# A minibinder against a Zn-ribbon OB-fold protein

The target is a Zn-ribbon domain-containing OB-fold protein from Haloarchaeobius.

Target sequence: MSRASAHPGYDDFLDAIDADAGYYLHCQSGHGVVPPARRCPVCGDVELEKRQLPETGVLEDVTTIHVAPTAFEGAAPYHVGLARFGSVTVTGRVRGLDDAETATGTDVVPSAEPAASGDARLLVLRPTE

Starting binder: SRLRRLLRRLKRKIREALRRSKMSDEEFKRFVREEFRESARRYPEYREEFERIYDAIEEYLEDDMEYSIIFVFQQIQNAIDYLRNQ

Modelled complex:
Amino acid sequence: MSRASAHPGYDDFLDAIDADAGYYLHCQSGHGVVPPARRCPVCGDVELEKRQLPETGVLEDVTTIHVAPTAFEGAAPYHVGLARFGSVTVTGRVRGLDDAETATGTDVVPSAEPAASGDARLLVLRPTE
Amino acid sequence: SRLRRLLRRLKRKIREALRRSKMSDEEFKRFVREEFRESARRYPEYREEFERIYDAIEEYLEDDMEYSIIFVFQQIQNAIDYLRNQ
Repeated sequence: MSRASAHPGYDDFLDAIDADAGYYLHCQSGHGVVPPARRCPVCGDVELEKRQLPETGVLEDVTTIHVAPTAFEGAAPYHVGLARFGSVTVTGRVRGLDDAETATGTDVVPSAEPAASGDARLLVLRPTE
Repeated sequence: SRLRRLLRRLKRKIREALRRSKMSDEEFKRFVREEFRESARRYPEYREEFERIYDAIEEYLEDDMEYSIIFVFQQIQNAIDYLRNQ
């Protein structure tokens, strides 16, 4: 997109999502690490393995944010959601919802899409219908 | 576990602040930092856990509120998910 993220590992993660090769990291103690990081935030382990992210997830929680900073004030209200992709939960901006109140349990796919600012990409969760 | 409940409470507090307040990105980052510091102070038996979660959050904090919100919730949820499986 128009500019790279400040986190090169996040851009790689989003590129993998776009290539249908989405992944997360897994430490030796069994903790899932998403998005990618140098070390596991739970135990500090630096030996992390890639694991395949399932192609679809199930939306477990949606938060509607009714107030936004001036930079993207026109984007409010917007939705941030949690979706379970097998053993990990992935957080992203939720787009394509008709009704946030009935969204829990909806199948979603991950997508790398422009942020509201349009400068860089972020993870978006979209219903599959 | 007690830590899992504390993390869920922290997540709810952050969510409510976002719902009710027009925080700038800097104000949001400061709010999150202070909430993690207060949690570590109040529950010293979990100081290392709170500090590790915040360090993971800080790795991804940027000058973009949308990213900050997503990464904060993601790192808290990673810890909650781990504790659910223990």

All structures and binding effects here are model predictions, and experiments might show otherwise.

## 1. Positions 66, 73 and 77

The first mutant changes binder glutamate 66 to aspartate, phenylalanine 73 to leucine and glutamine 77 to arginine. Glu66 pairs with target Arg93 and rests on Leu122, Phe73 grazes target Val80 and Thr91, and Gln77 lies against target Leu82 and Thr89.

Predicted binding is weaker than for the parent, the best design so far. Asp66 keeps the salt bridge but leaves Leu122, and Arg77 leaves Thr89. Lost packing may be responsible, though no single edit can be blamed.

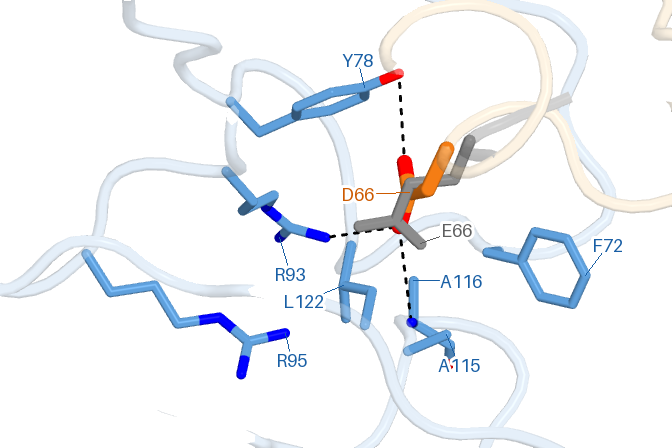
Glutamate 66 to aspartate near target Arg93 and Leu122, with the old side chain gray, the new one orange and target residues blue. The close-ups each come from a single predicted structure, whose polar contacts are dashed; the text goes by what most predictions agree on, which may be fewer bonds.

## 2. Positions 62, 73 and 81

Glutamate 62 goes to alanine, phenylalanine 73 to tyrosine and aspartate 81 to glycine. Glu62 hydrogen-bonds to target Ser5, Phe73 makes only glancing contact, and Asp81 engages target Arg84 and Thr89.

The mutant scores level with the parent and is set aside. Ala62 and Gly81 make no lasting contact, while Tyr73 settles on target Thr63 and Val80. Either the lost polar bonds matter little or the added packing offsets them.

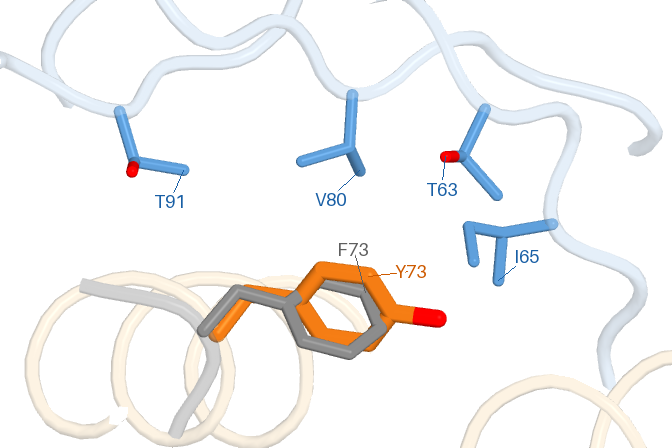
Phenylalanine 73 to tyrosine, with target Thr63 and Val80.

## 3. Position 56

Alanine 56, which touches target Pro41 from the binder's third helix, changes to glutamate.

Predicted affinity is higher, and this mutant becomes the parent. Glu56 lies along target Arg39 and forms a salt bridge with it. The gain probably comes from bringing a negative charge to this arginine-bearing loop.

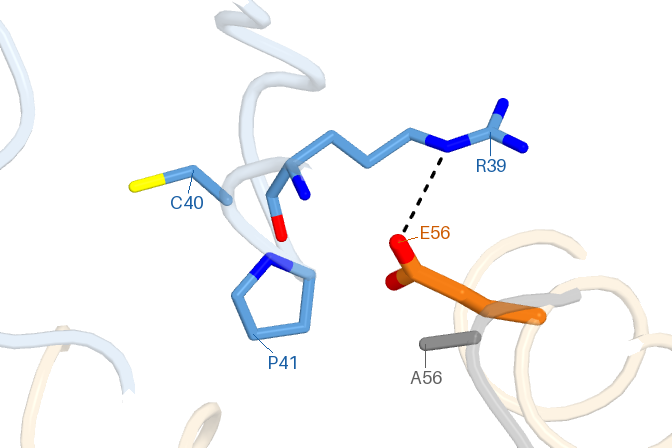
Alanine 56 to glutamate, beside target Arg39 and Pro41.

## 4. Positions 64, 74 and 79

The edits are aspartate 64 to glycine, glutamine 74 to isoleucine and alanine 79 to tryptophan. Asp64 hydrogen-bonds to target Ser117, and Ala79 touches target Pro41. Gln74 bonds to the backbone of target Thr89 and Thr91 and to the Thr91 side chain.

The mutant scores far below the parent, and the model can no longer place it reliably on the target. Isoleucine cannot replace the glutamine's side-chain hydrogen bonds, and tryptophan may be too large beside Pro41, but neither explanation is tested alone.

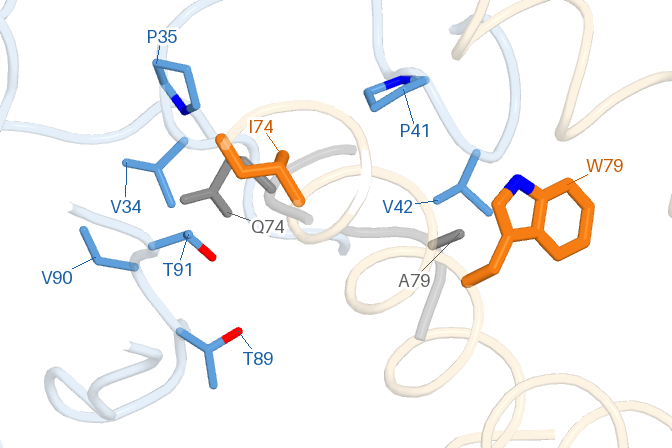
Glutamine 74 to isoleucine and alanine 79 to tryptophan, with target Pro41, Thr89 and Thr91.

## 5. Position 82

Tyrosine 82, late in the binder's fourth helix, changes to isoleucine. The ring lies against target His31, Cys40 and Val42.

The edit is computed to be favorable and is carried forward. Ile82 contacts target His31, Pro41 and Val42, and binder Arg52 gains a hydrogen bond to the Pro41 backbone. Removing the bulky ring may let this loop sit more comfortably against the binder.

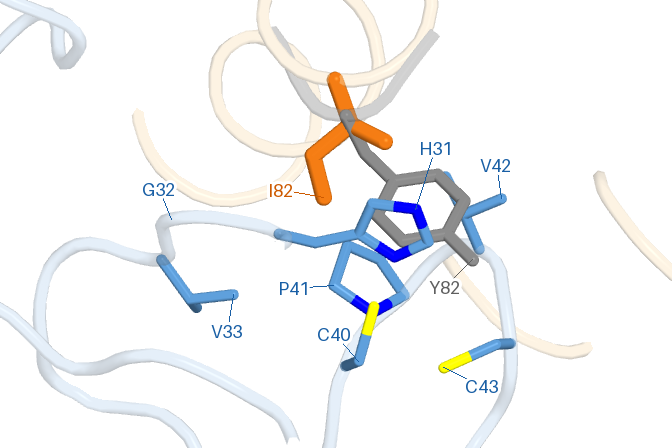
Tyrosine 82 to isoleucine, among target His31, Pro41 and Val42.

## 6. Position 61

Leucine 61, a binder loop residue with no persistent target contact, changes to phenylalanine.

Predicted affinity is essentially unchanged, so leucine stays. The ring also fails to reach the target, which likely explains why its extra surface adds nothing.

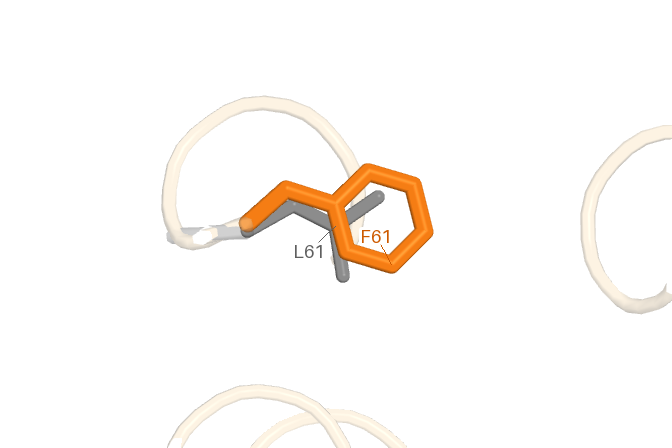
Leucine 61 to phenylalanine, with no target residue near enough to draw.

## 7. Positions 67, 78 and 82

This mutant combines tyrosine 67 to leucine, asparagine 78 to aspartate and isoleucine 82 to tyrosine. Tyr67 spans target Tyr10, Ala115, Ala120, Arg121 and Leu122. Asn78 rests on target Val33 and Val34 and bonds to the latter's backbone, while Ile82 meets target His31, Pro41 and Val42.

Predicted binding is weaker, and the parent stands. Leu67 retains only Leu122, and Asp78 keeps its hydrogen bond but loses its packing. Restoring Tyr82 undoes a favorable edit, which could account for some or all of the decline.

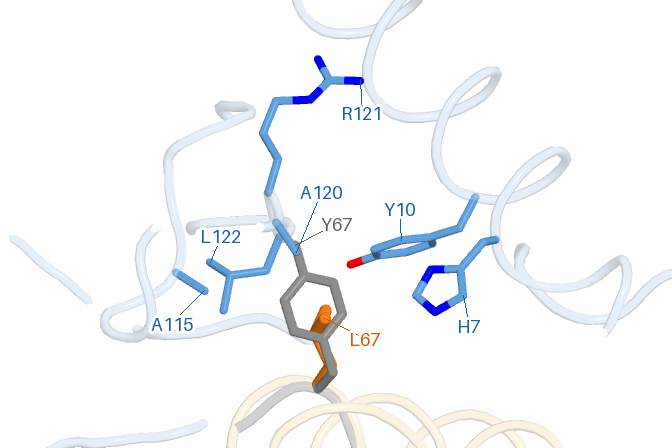
Tyrosine 67 to leucine, near target Tyr10, Arg121 and Leu122.

## 8. Position 77

Glutamine 77, lying on target Leu82 and Thr89, changes to tyrosine.

The mutant scores about the same as the parent and is not kept. Tyr77 covers the same residues, so a ring appears to fit without offering an advantage by itself.

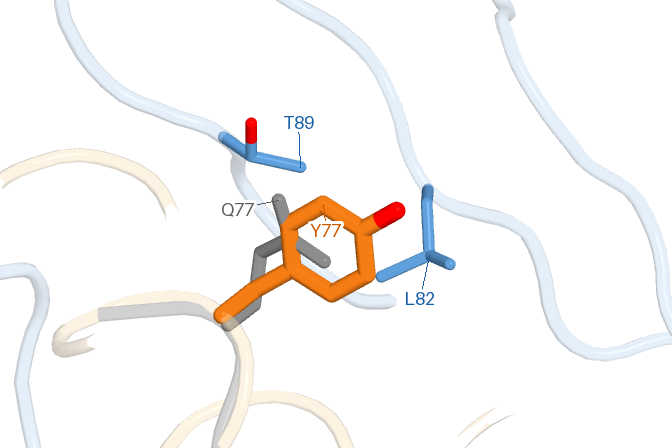
Glutamine 77 to tyrosine, against target Leu82 and Thr89.

## 9. Position 67

The edit is tyrosine 67 to valine. The parent's ring reaches target Tyr10, Ala115, Ala120, Arg121 and Leu122.

Predicted affinity holds steady, and tyrosine remains. Val67 touches only Leu122, so the ring's broad contacts seem dispensable. This suggests that the decline in mutant 7 owes more to position 78 or 82.

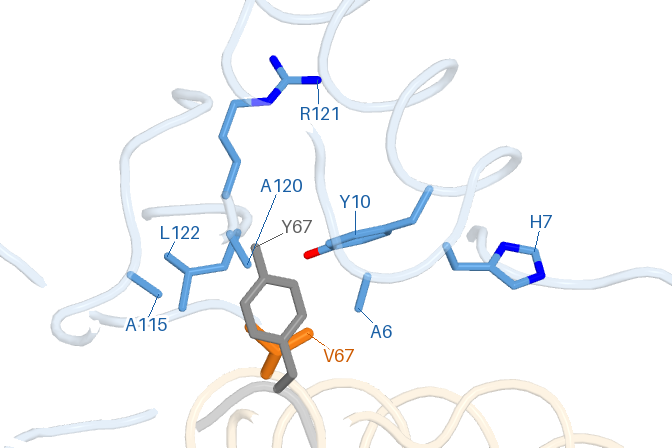
Tyrosine 67 to valine, with target Tyr10, Ala115, Arg121 and Leu122.

## 10. Position 71

Phenylalanine 71 changes to tyrosine. It sits in the fourth helix, against target His7, Tyr10 and Pro36.

The edit is computed to be neutral and is dropped. Tyr71 keeps the same neighbors, and its hydroxyl finds no hydrogen-bond partner on the target.

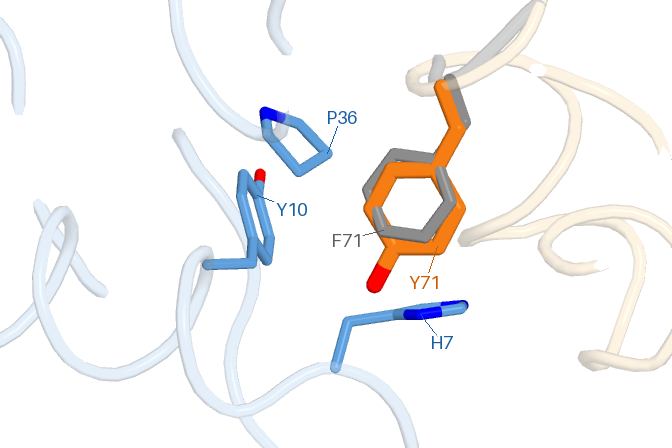
Phenylalanine 71 to tyrosine, beside target His7, Tyr10 and Pro36.

## 11. Position 70

Isoleucine 70, nestled against target Val80, Thr91, Gly92 and Leu122, changes to leucine.

Predicted binding barely moves, leaving the parent in place. Leu70 keeps these contacts except Thr91. The largely nonpolar patch apparently accepts either branching pattern.

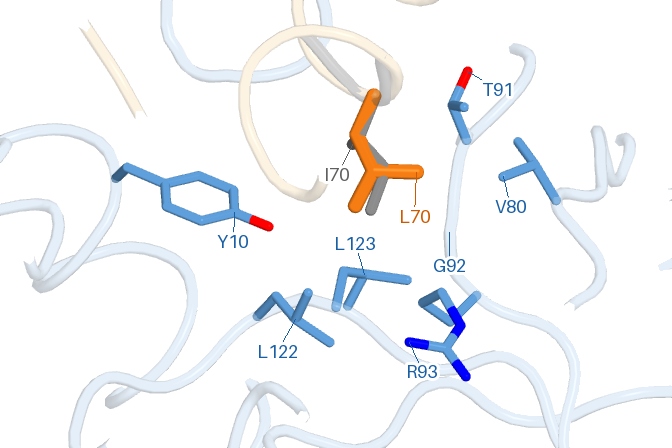
Isoleucine 70 to leucine, among target Val80, Thr91, Gly92 and Leu122.

## 12. Position 18

In the binder's first helix, leucine 18 changes to isoleucine. Its partner is target Ile65.

The mutant scores on a par with the parent, which is retained. Ile18 meets Ile65 too, presumably supplying equivalent hydrophobic contact.

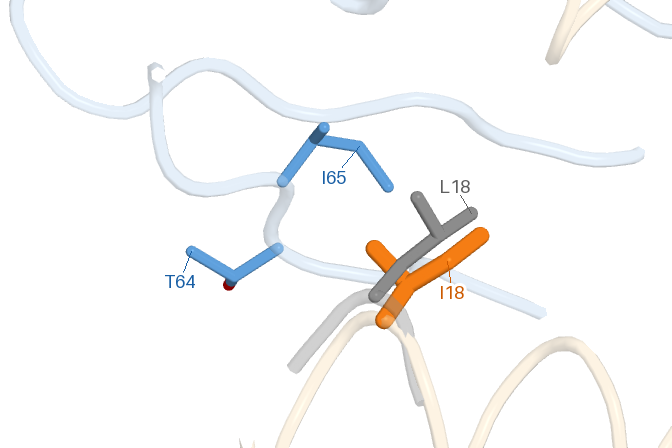
Leucine 18 to isoleucine, next to target Ile65.

## 13. Position 71

The edit is phenylalanine 71 to threonine, at the site facing target His7, Tyr10 and Pro36.

Predicted affinity stays about the same, and the edit is not adopted. Thr71 reaches only Pro36, but binder Gln75 and Glu56 gain packing on target residues 36 to 38. They may compensate, or the ring may contribute little.

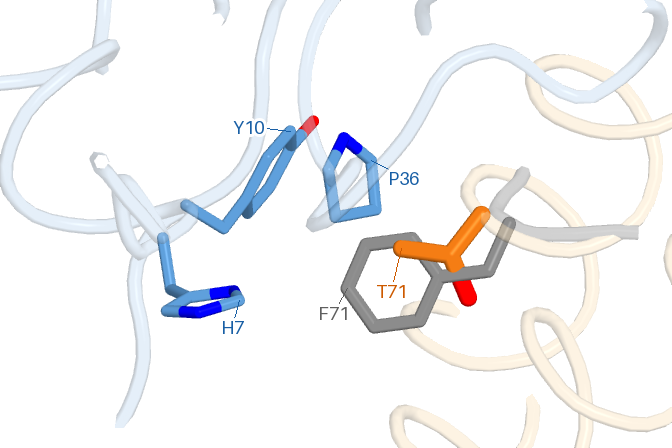
Phenylalanine 71 to threonine, with target His7, Tyr10 and Pro36.

## 14. Positions 11, 55 and 77

Lysine 11 goes to tyrosine, aspartate 55 to glutamate and glutamine 77 to tyrosine. Lys11 only brushes target Leu82, Asp55 is at the fringe of target Arg38, and Gln77 rests on target Leu82 and Thr89.

This mutant scores above the parent and replaces it with all three edits. Tyr11 lies on target Leu82 and Asp61 and hydrogen-bonds to the latter. Tyr77 keeps the glutamine's partners, and Glu55 has no stable contact. Since Tyr77 alone is neutral, Tyr11 is the likeliest contributor, although the two rings may cooperate around Leu82.

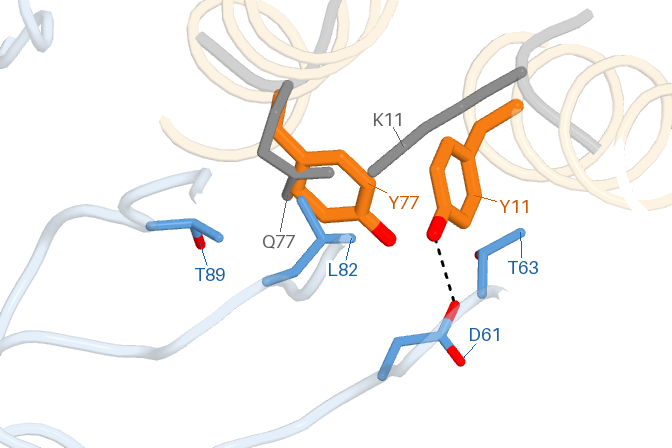
Glutamine 77 to tyrosine and lysine 11 to tyrosine, around target Asp61, Leu82 and Thr89.

## 15. Positions 66, 78 and 81

The edits are glutamate 66 to leucine, asparagine 78 to histidine and aspartate 81 to arginine. Glu66 pairs with target Arg93 and bonds to the Ala116 backbone. Asn78 bonds to the backbone of target Val34, and Asp81 engages target Arg84 and Thr89.

Predicted affinity is much lower, so the parent is kept. Leu66 loses its polar contacts, His78 bonds to target Gly32 instead, and Arg81 puts a positive charge beside target Arg84. Lost salt bridges and added repulsion plausibly combine, though their shares are unknown.

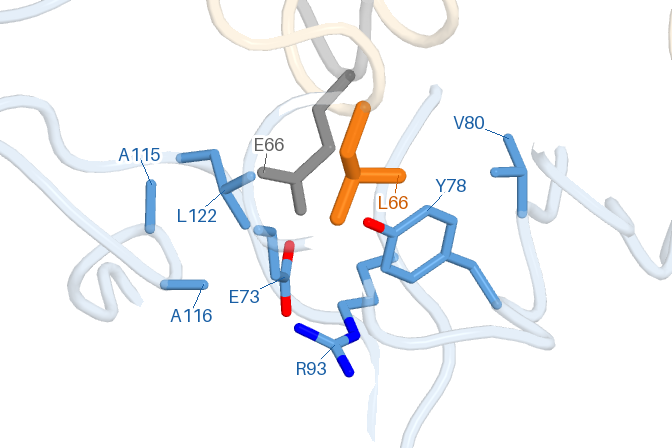
Glutamate 66 to leucine, near target Tyr78, Arg93 and Leu122.

## 16. Position 82

Isoleucine 82, in contact with target His31, Pro41 and Val42, changes to glycine.

Predicted binding is comparable, and isoleucine stays. Gly82 scarcely reaches His31 and Val42, while binder Ala79 picks up Pro41. The gain in mutant 5 therefore seems to come more from removing tyrosine than from isoleucine's own packing.

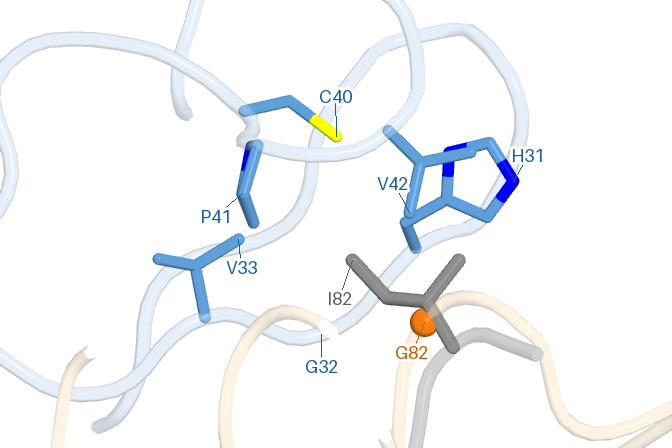
Isoleucine 82 to glycine, beside target His31, Pro41 and Val42.

## What this target wants from a binder

The best design is mutant 14, which carries Tyr11, Glu55, Glu56, Tyr77 and Ile82. Its predicted binding is far stronger than that of the starting design.

Final binder: SRLRRLLRRLYRKIREALRRSKMSDEEFKRFVREEFRESARRYPEYREEFERIYEEIEEYLEDDMEYSIIFVFQQIYNAIDILRNQ

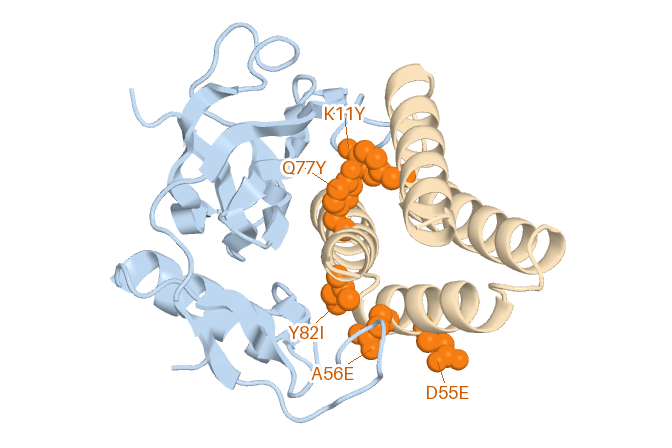
The final complex, with the target pale blue, the binder pale orange and the side chains that differ from the start as orange spheres.

The binder's fourth helix carries most of the modelled interface. The predictions favor keeping Gln74 and Asn78, which hydrogen-bond to the target's strand backbone, and Glu66 and Asp81, which pair with target Arg93 and Arg84. That evidence comes from combined edits, and one mutant loses Asp81 without net cost. Branched hydrophobic side chains suit binder positions 70 and 18, opposite target Val80 and Ile65.

The clearest predicted gains come from glutamate at binder position 56, facing target Arg39, and from replacing tyrosine at 82 with something smaller. Tyrosine at 11, perhaps helped by tyrosine at 77, appears to suit target Asp61 and Leu82. The rings at binder positions 67 and 71 can each be trimmed with little predicted effect, despite their broad contacts.

The predictions caution against tyrosine at binder position 82 and, less directly, against positive charge at 81, great bulk at 79 and nonpolar replacements at 66 or 74.